# Substitutions in a minibinder against Sporomusa 8-oxo-dGTP diphosphatase

The starting design is a 70-residue minibinder that lies along a strand and a neighbouring helix of its target, 8-oxo-dGTP diphosphatase from Sporomusa. All structures and binding effects here are computed, not measured.

Target: MKEVVAGLIKKNNKLLITRRTFPPELNGKWEFPGGKIEKNETPQQGLEREIFEELSMRVCAREHFMSVRHQHSRGPINLLFYWAEWVEGDAVLTDHDMFAWVDIHELNQYDLAPADAAVAQSLQIVSE

Starting design: SVETAQERKERQMIIEIGPNMLEQLIEKAMKAAGDDSDNKETREELRKMLEGMTLKELKKFLKAVLKASQ

In silico complex, binder last:
């Protein structure tokens, strides 16, 4: 199963989302940043590495929030959402064209990818 | 329209809820329904219901809890 990790990265009671430009079907969609978990990594290790590689930020990964699993034409995909705390660095965009630090209750103003939208709804319910 | 293409995809996505999130959802759902937080039968029924949901089911559940909380 292909495993992709995404971070609910918290800084000053806001969460980081980024907007995709690729692939074309996801152009303009917002997501919680992350990437593929490599061999011999924990989800937390993969998240910290991917955020540093993609955004030049250091984060400290915490506990699992939820996962979304579905069948894809190339096999099953498991998307794991983990809490993380921002440690240092300002986001430097490479593969994304925008980022935003967003209050949980304002996440519904963004056109999130389907799994990320469900995560946002879950966060709104459990946070207050 | 009753179901969009996006909603059809969400019926095929299975959710695993982390333990801390699960307990928070149960607490919120019980409060929204006006139920006593000590009702162990209701808590266990909610836990069983939330286990193994599709993404579509979870979104529907979350909308119901949010609406009842208003």
């Amino acid at each position: 199963m292909k495993e992709v990790v995404a971070g609910l990265i918290k800084k000053n009671n806001k969460l980081l989302i980024t907007r995709r430009t690729f692939p074309p079907e996801l152009n303009g969609k917002w997501e919680f940043p992350g990437g593929k978990i490599e061999k011999n990594e924990t989800p937390q290790q993969g998240l910290e590495r991917e955020i540093f590689e993609e955004l030049s930020m250091r984060v400290c990964a915490r506990e699992h929030f939820m996962s979304v699993r579905h069948q894809h034409s190339r096999g099953p995909i498991n998307l794991l959402f983990y809490w993380a705390e921002w440690v240092e660095g300002d986001a430097v965009l490479t593969d994304h064209d925008m980022f935003a630090w967003v209050d949980i209750h304002e996440l519904n103003q963004y056109d999130l990818a389907p799994a990320d939208a469900a995560v946002a709804q879950s966060l709104q319910i459990v946070s207050e | 329209s009753v179901e969009t293409a996006q909603e059809r995809k969400e019926r095929q996505m299975i959710i695993e809820i982390g333990p801390n999130m699960l307990e928070q959802l149960i607490e919120k759902a019980m409060k929204a329904a006006g139920d006593d937080s000590d009702n162990k039968e209701t808590r266990e029924e909610l836990r069983k219901m939330l286990e193994g949901m599709t993404l579509k089911e979870l979104k529907k559940f979350l909308k119901a809890v949010l609406k009842a909380s208003q």

The binder's I14, E16 and G18 form backbone hydrogen bonds with target R69, S67 and F65, pairing the two proteins strand to strand. Its second and fourth helices rest against the target helix that carries A118, S122, I125 and V126.

Each mutant is made from the running best, initially the starting design, and compared with it. Residues belong to the binder unless marked as the target's.

## 1. I15E

What happens when glutamate replaces an isoleucine in the binder's strand?

Result: I15E comes out far behind in the prediction. I15 rests against target M66 and V68, whereas the mutant cannot be placed reliably. Burying a charge beside these nonpolar residues is probably costly.

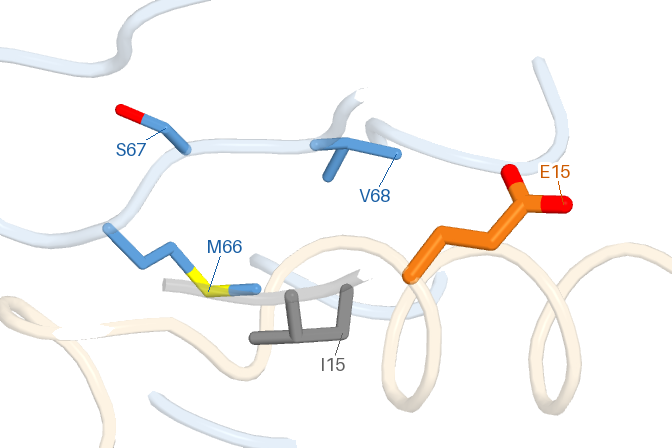
I15E overlaid on the earlier pose, with the old side chain gray, the new one orange and target M66, S67 and V68 blue. These views use one predicted model apiece and draw its polar contacts as dashes; the text goes by what most predictions agree on, which may be fewer bonds.

## 2. L55Y

How does tyrosine compare with leucine in the fourth helix?

Result: L55Y comes out about level and is not kept. Tyrosine preserves leucine's contact with target A118 and adds hydrogen bonds to that residue's backbone and to target Q121. Elsewhere, K9 and M13 gain packing while M21 and K28 lose some, so the changes may cancel.

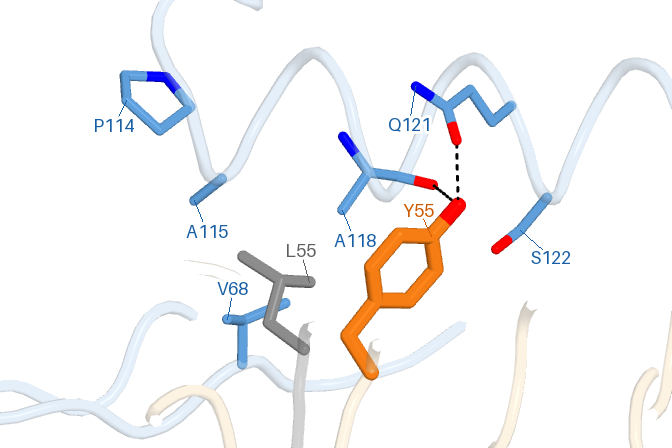
L55Y near target A118, Q121 and S122.

## 3. M13N

What does asparagine do in place of the strand's methionine?

Result: The prediction puts M13N behind. Methionine lies against target V68 and H70, and the mutant's placement is uncertain. A short polar side chain may cover this patch poorly.

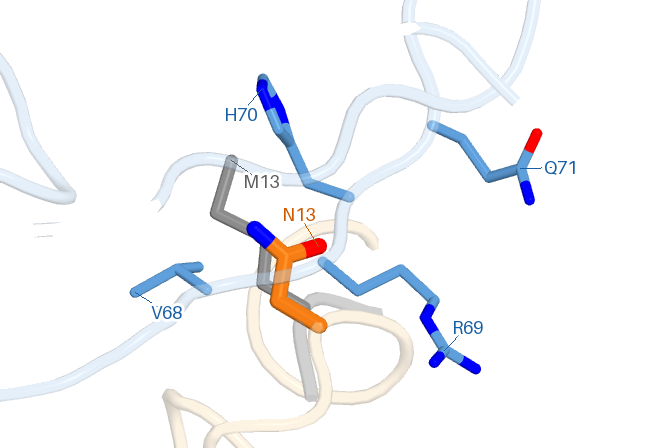
M13N beside target V68 through Q71.

## 4. Q24T

Does exchanging glutamine for threonine in the second helix matter?

Result: Q24T roughly ties with the running best, so Q24 stays. Both side chains touch target V126, suggesting that this contact does not need glutamine's length.

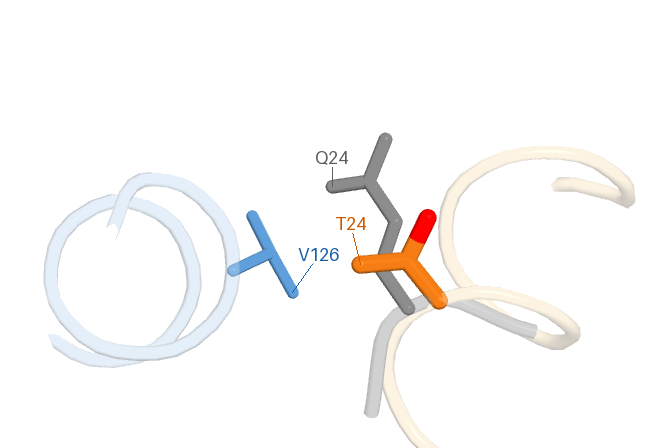
Q24T next to target V126.

## 5. I15L

How does leucine fare in place of its isomer at position 15?

Result: I15L falls behind. Isoleucine's packing against target M66 and V68 gives way to an uncertain arrangement. Both residues are nonpolar, so shape probably matters: isoleucine branches at the beta carbon, next to the backbone, which tends to suit strands.

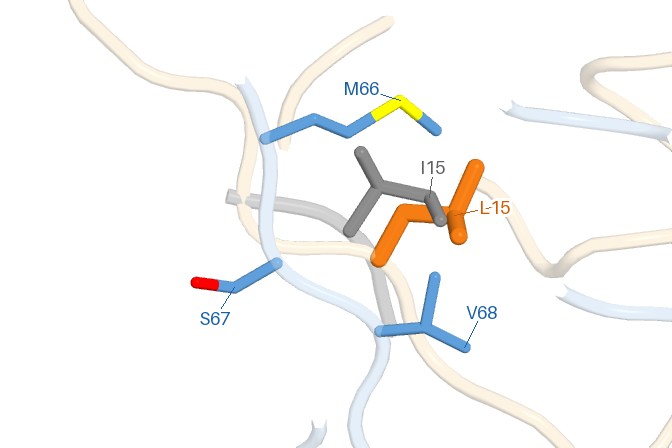
I15L facing target M66, S67 and V68.

## 6. G18F

What if the loop glycine after the strand becomes phenylalanine?

Result: G18F lands far behind in the prediction. Glycine makes a backbone hydrogen bond with target F65, but the mutant finds no dependable position. The ring may not fit, or the loop may need glycine's unusual backbone freedom.

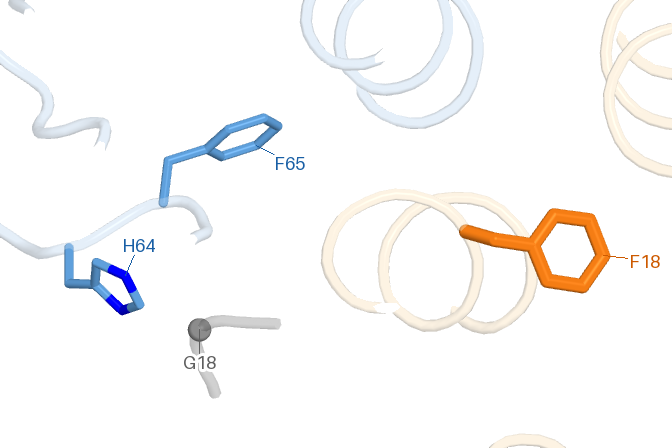
G18F overlaid on the earlier pose, by target H64 and F65.

## 7. K59R

How do two positively charged residues compare in the fourth helix?

Result: K59R comes out behind. Lysine leans on target A118, while the complex with arginine cannot be modelled with confidence. Since the charge is unchanged, arginine's broader tip may be responsible.

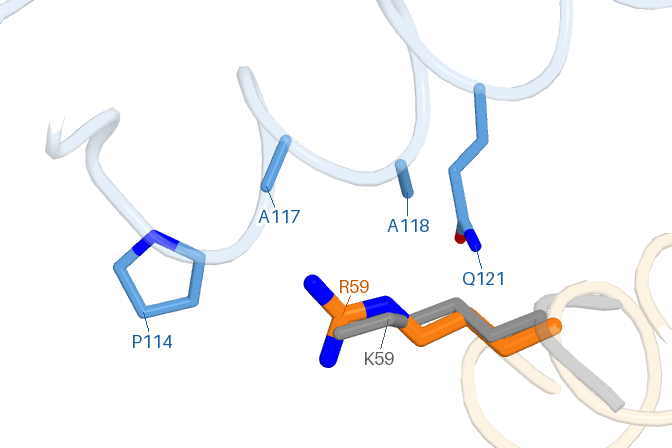
K59R near target P114, A117, A118 and Q121.

## 8. L58F

What does an aromatic ring do at position 58 of the same helix?

Result: L58F comes out ahead in the prediction and becomes the running best. Leucine only grazes target M66 and S122, whereas phenylalanine settles against target M66. Filling this nonpolar space seems to outweigh the packing lost between I15 and target V68 and between K28 and target E128.

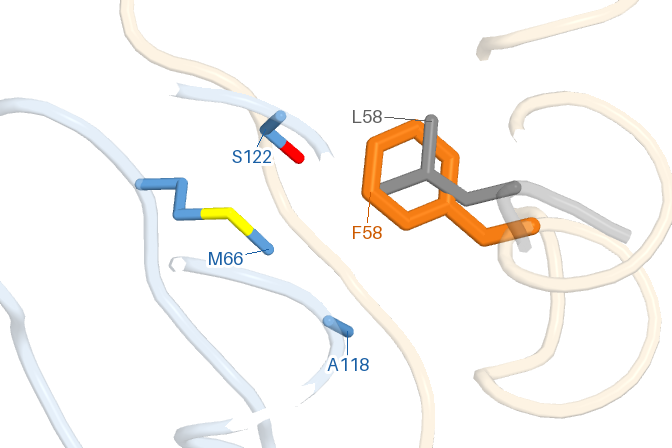
L58F among target M66, A118 and S122.

## 9. Q12K

What follows from a positive charge at the end of the first helix?

Result: Q12K leaves the prediction about unchanged and is set aside. Either side chain only brushes target R69, H70 and Q71. K28 regains its packing against target E128, with no clear benefit.

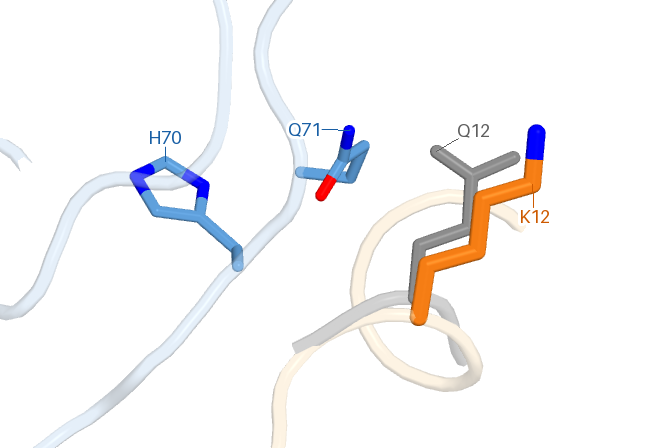
Q12K beside target H70 and Q71.

## 10. I15V

How does the smaller valine fare at strand position 15?

Result: I15V moves ahead and joins L58F in the running best. Isoleucine presses on target M66, while valine only skims target M66, S67 and V68, so added contact is not the explanation. Valine keeps the beta branch that leucine and glutamate lack, and may fit more easily now that F58 is present.

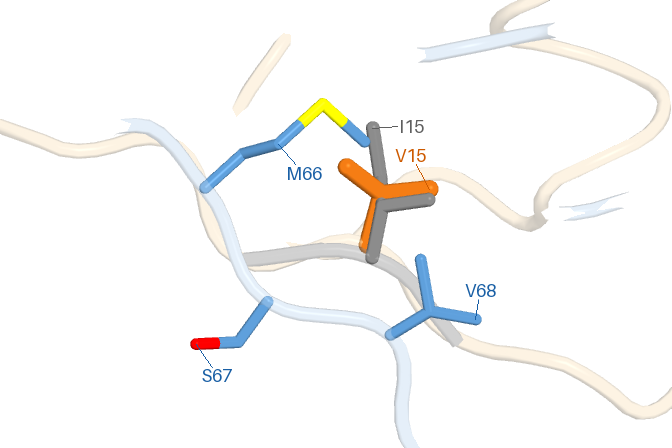
I15V opposite target M66, S67 and V68.

## 11. M13T

What happens with beta-branched threonine at strand position 13?

Result: M13T drops far behind. Threonine still meets target V68 and H70, as methionine does, so the contacts do not explain the size of the drop. Together with M13N, this suggests a preference for a longer, nonpolar side chain.

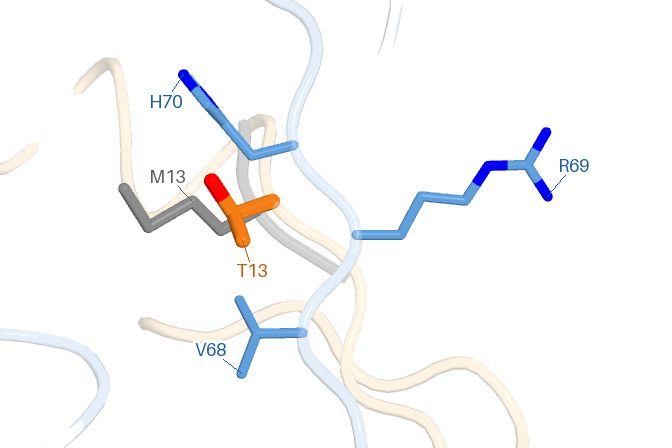
M13T alongside target V68, R69 and H70.

## 12. V65F

What if a valine late in the fourth helix becomes phenylalanine?

Result: V65F trails the running best. Both residues touch target I125, and the ring gains no new partner. It may be too bulky for a spot that valine already reaches.

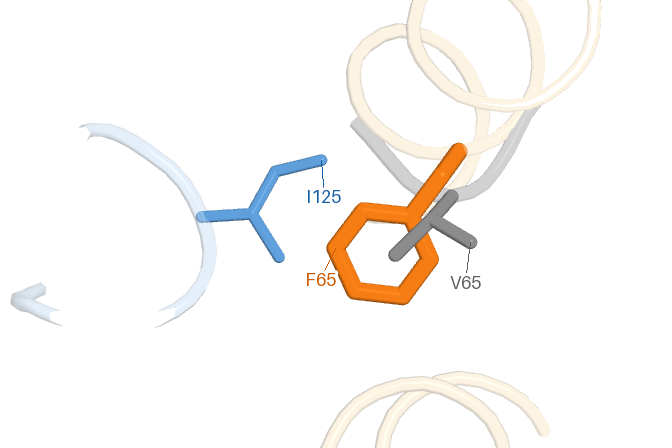
V65F next to target I125.

## 13. E10Q

Does removing a negative charge from the first helix matter?

Result: E10Q comes out behind in the prediction. Glutamate makes only glancing contact with target P114, and glutamine has no consistent partner. Such slight contact leaves the outcome unexplained, although the charge might help stabilize the binder itself.

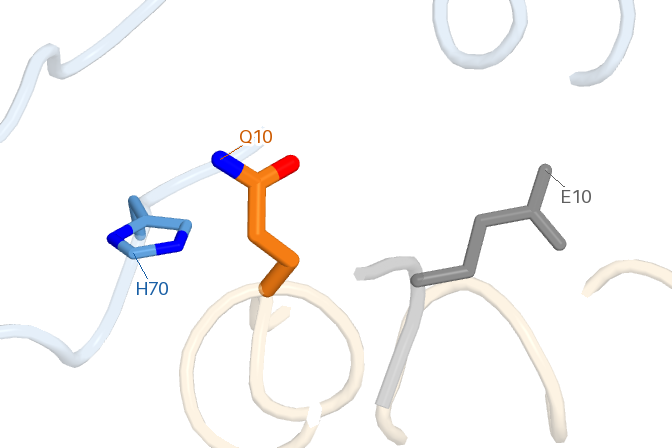
E10Q near target H70, with the earlier binder overlaid on the new pose.

## 14. I17L

How does leucine compare with isoleucine at the strand's far end?

Result: I17L pulls ahead and is carried forward with L58F and I15V. Isoleucine scarcely reaches target F65 and M66, while leucine packs against the latter. Elsewhere, Q12 gains a backbone hydrogen bond with target Q71, I14 touches that same residue, and E16 forms a salt bridge with target R69. Leucine may let the whole strand seat more closely.

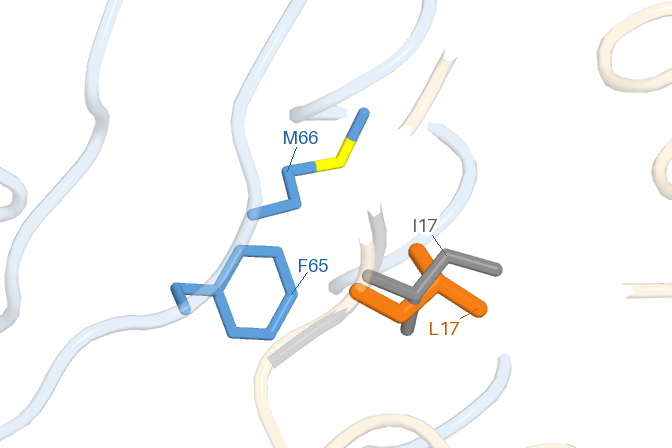
I17L beside target F65 and M66.

## 15. K59A

What comes of shortening the lysine at position 59 to alanine?

Result: The prediction places K59A behind. Lysine now only brushes target A118 and Q121, and alanine just the latter. L55 gains contact with target P114 and A115, but M21 and L25 both lose target V126. Since arginine also trails, lysine may help position the helices.

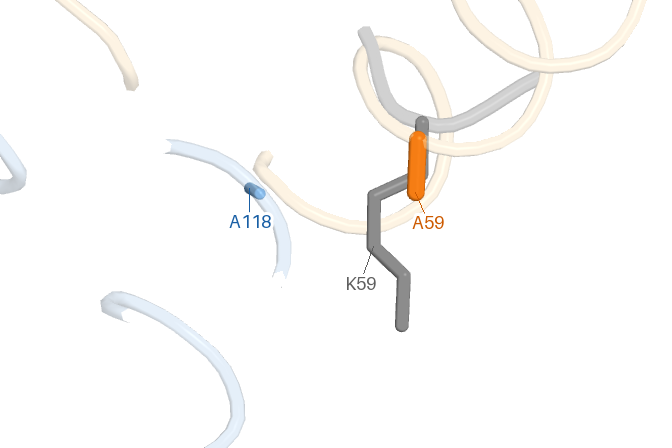
K59A near target A118.

## 16. M21L

What does leucine do in place of methionine in the second helix?

Result: M21L comes out ahead and enters the running best. Leucine keeps methionine's contacts with target F65, S122 and V126 and adds target M66, while F58 gains target A118. The less flexible, branched side chain may fit more snugly between the target's strand and helix.

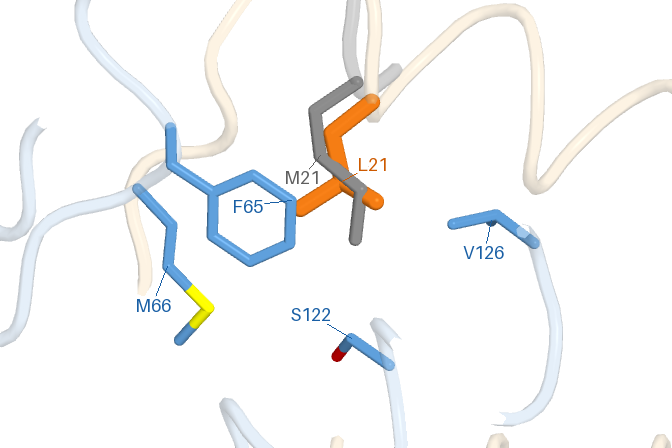
M21L among target F65, M66, S122 and V126.

## 17. L25I

Does the position of the branch matter one helical turn further on?

Result: L25I falls behind in the prediction. Leucine covers target I125 and V126, but isoleucine only grazes the former. K59 gains packing on target A118 as L62 loses it, and L21 and K28 lose target V126. Beta branching, generally less suited to helices, may disturb this cluster.

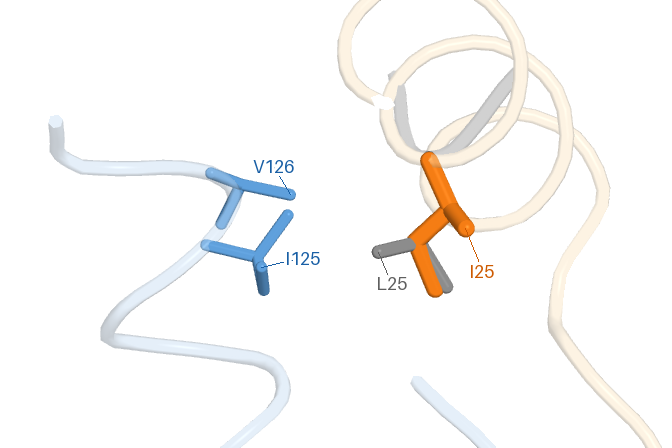
L25I facing target I125 and V126.

## 18. V15E

How does glutamate fare at position 15 now that its surroundings have changed?

Result: V15E comes out far behind. Valine lightly touches target M66, S67 and V68, whereas the mutant has no reliable placement. As with I15E, a charge appears ill suited to this nonpolar patch.

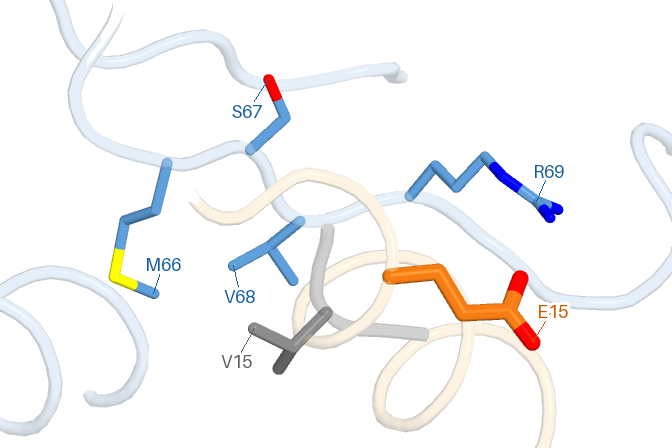
V15E overlaid on the earlier pose, by target M66 through R69.

## The final design and what the target wants

The best design overall is mutant 16, which carries I15V, I17L, M21L and L58F. It comes out far ahead of the start in the prediction, with a confidently modelled interface.

Final design: SVETAQERKERQMIVELGPNLLEQLIEKAMKAAGDDSDNKETREELRKMLEGMTLKEFKKFLKAVLKASQ

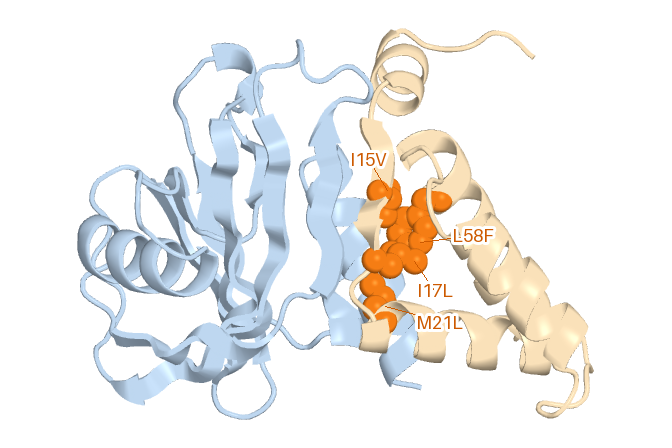
The final complex, with the target pale blue, the binder pale orange and the substituted side chains as orange spheres.

The predictions favor a binder that pairs its backbone with target F65, S67, R69 and Q71, here through G18, E16, I14 and Q12. Along this stretch they prefer long, nonpolar methionine at 13, small, beta-branched valine at 15, leucine at 17 and glycine at 18.

They also favor nonpolar packing where the target's strand meets its helix. Leucine at 21 and an aromatic ring at 58 each bridge target M66 and that helix, while aliphatic L25, L62 and V65 gather around target I125. L62 is never varied, so its role rests on contacts alone.

Positions 12, 24 and 55 tolerate the one alternative tried at each. The predictions argue against glutamate or leucine at 15, short polar residues at 13, phenylalanine at 18 or 65, and isoleucine at 25. They also favor keeping E10 and K59, even though both make little contact with the target.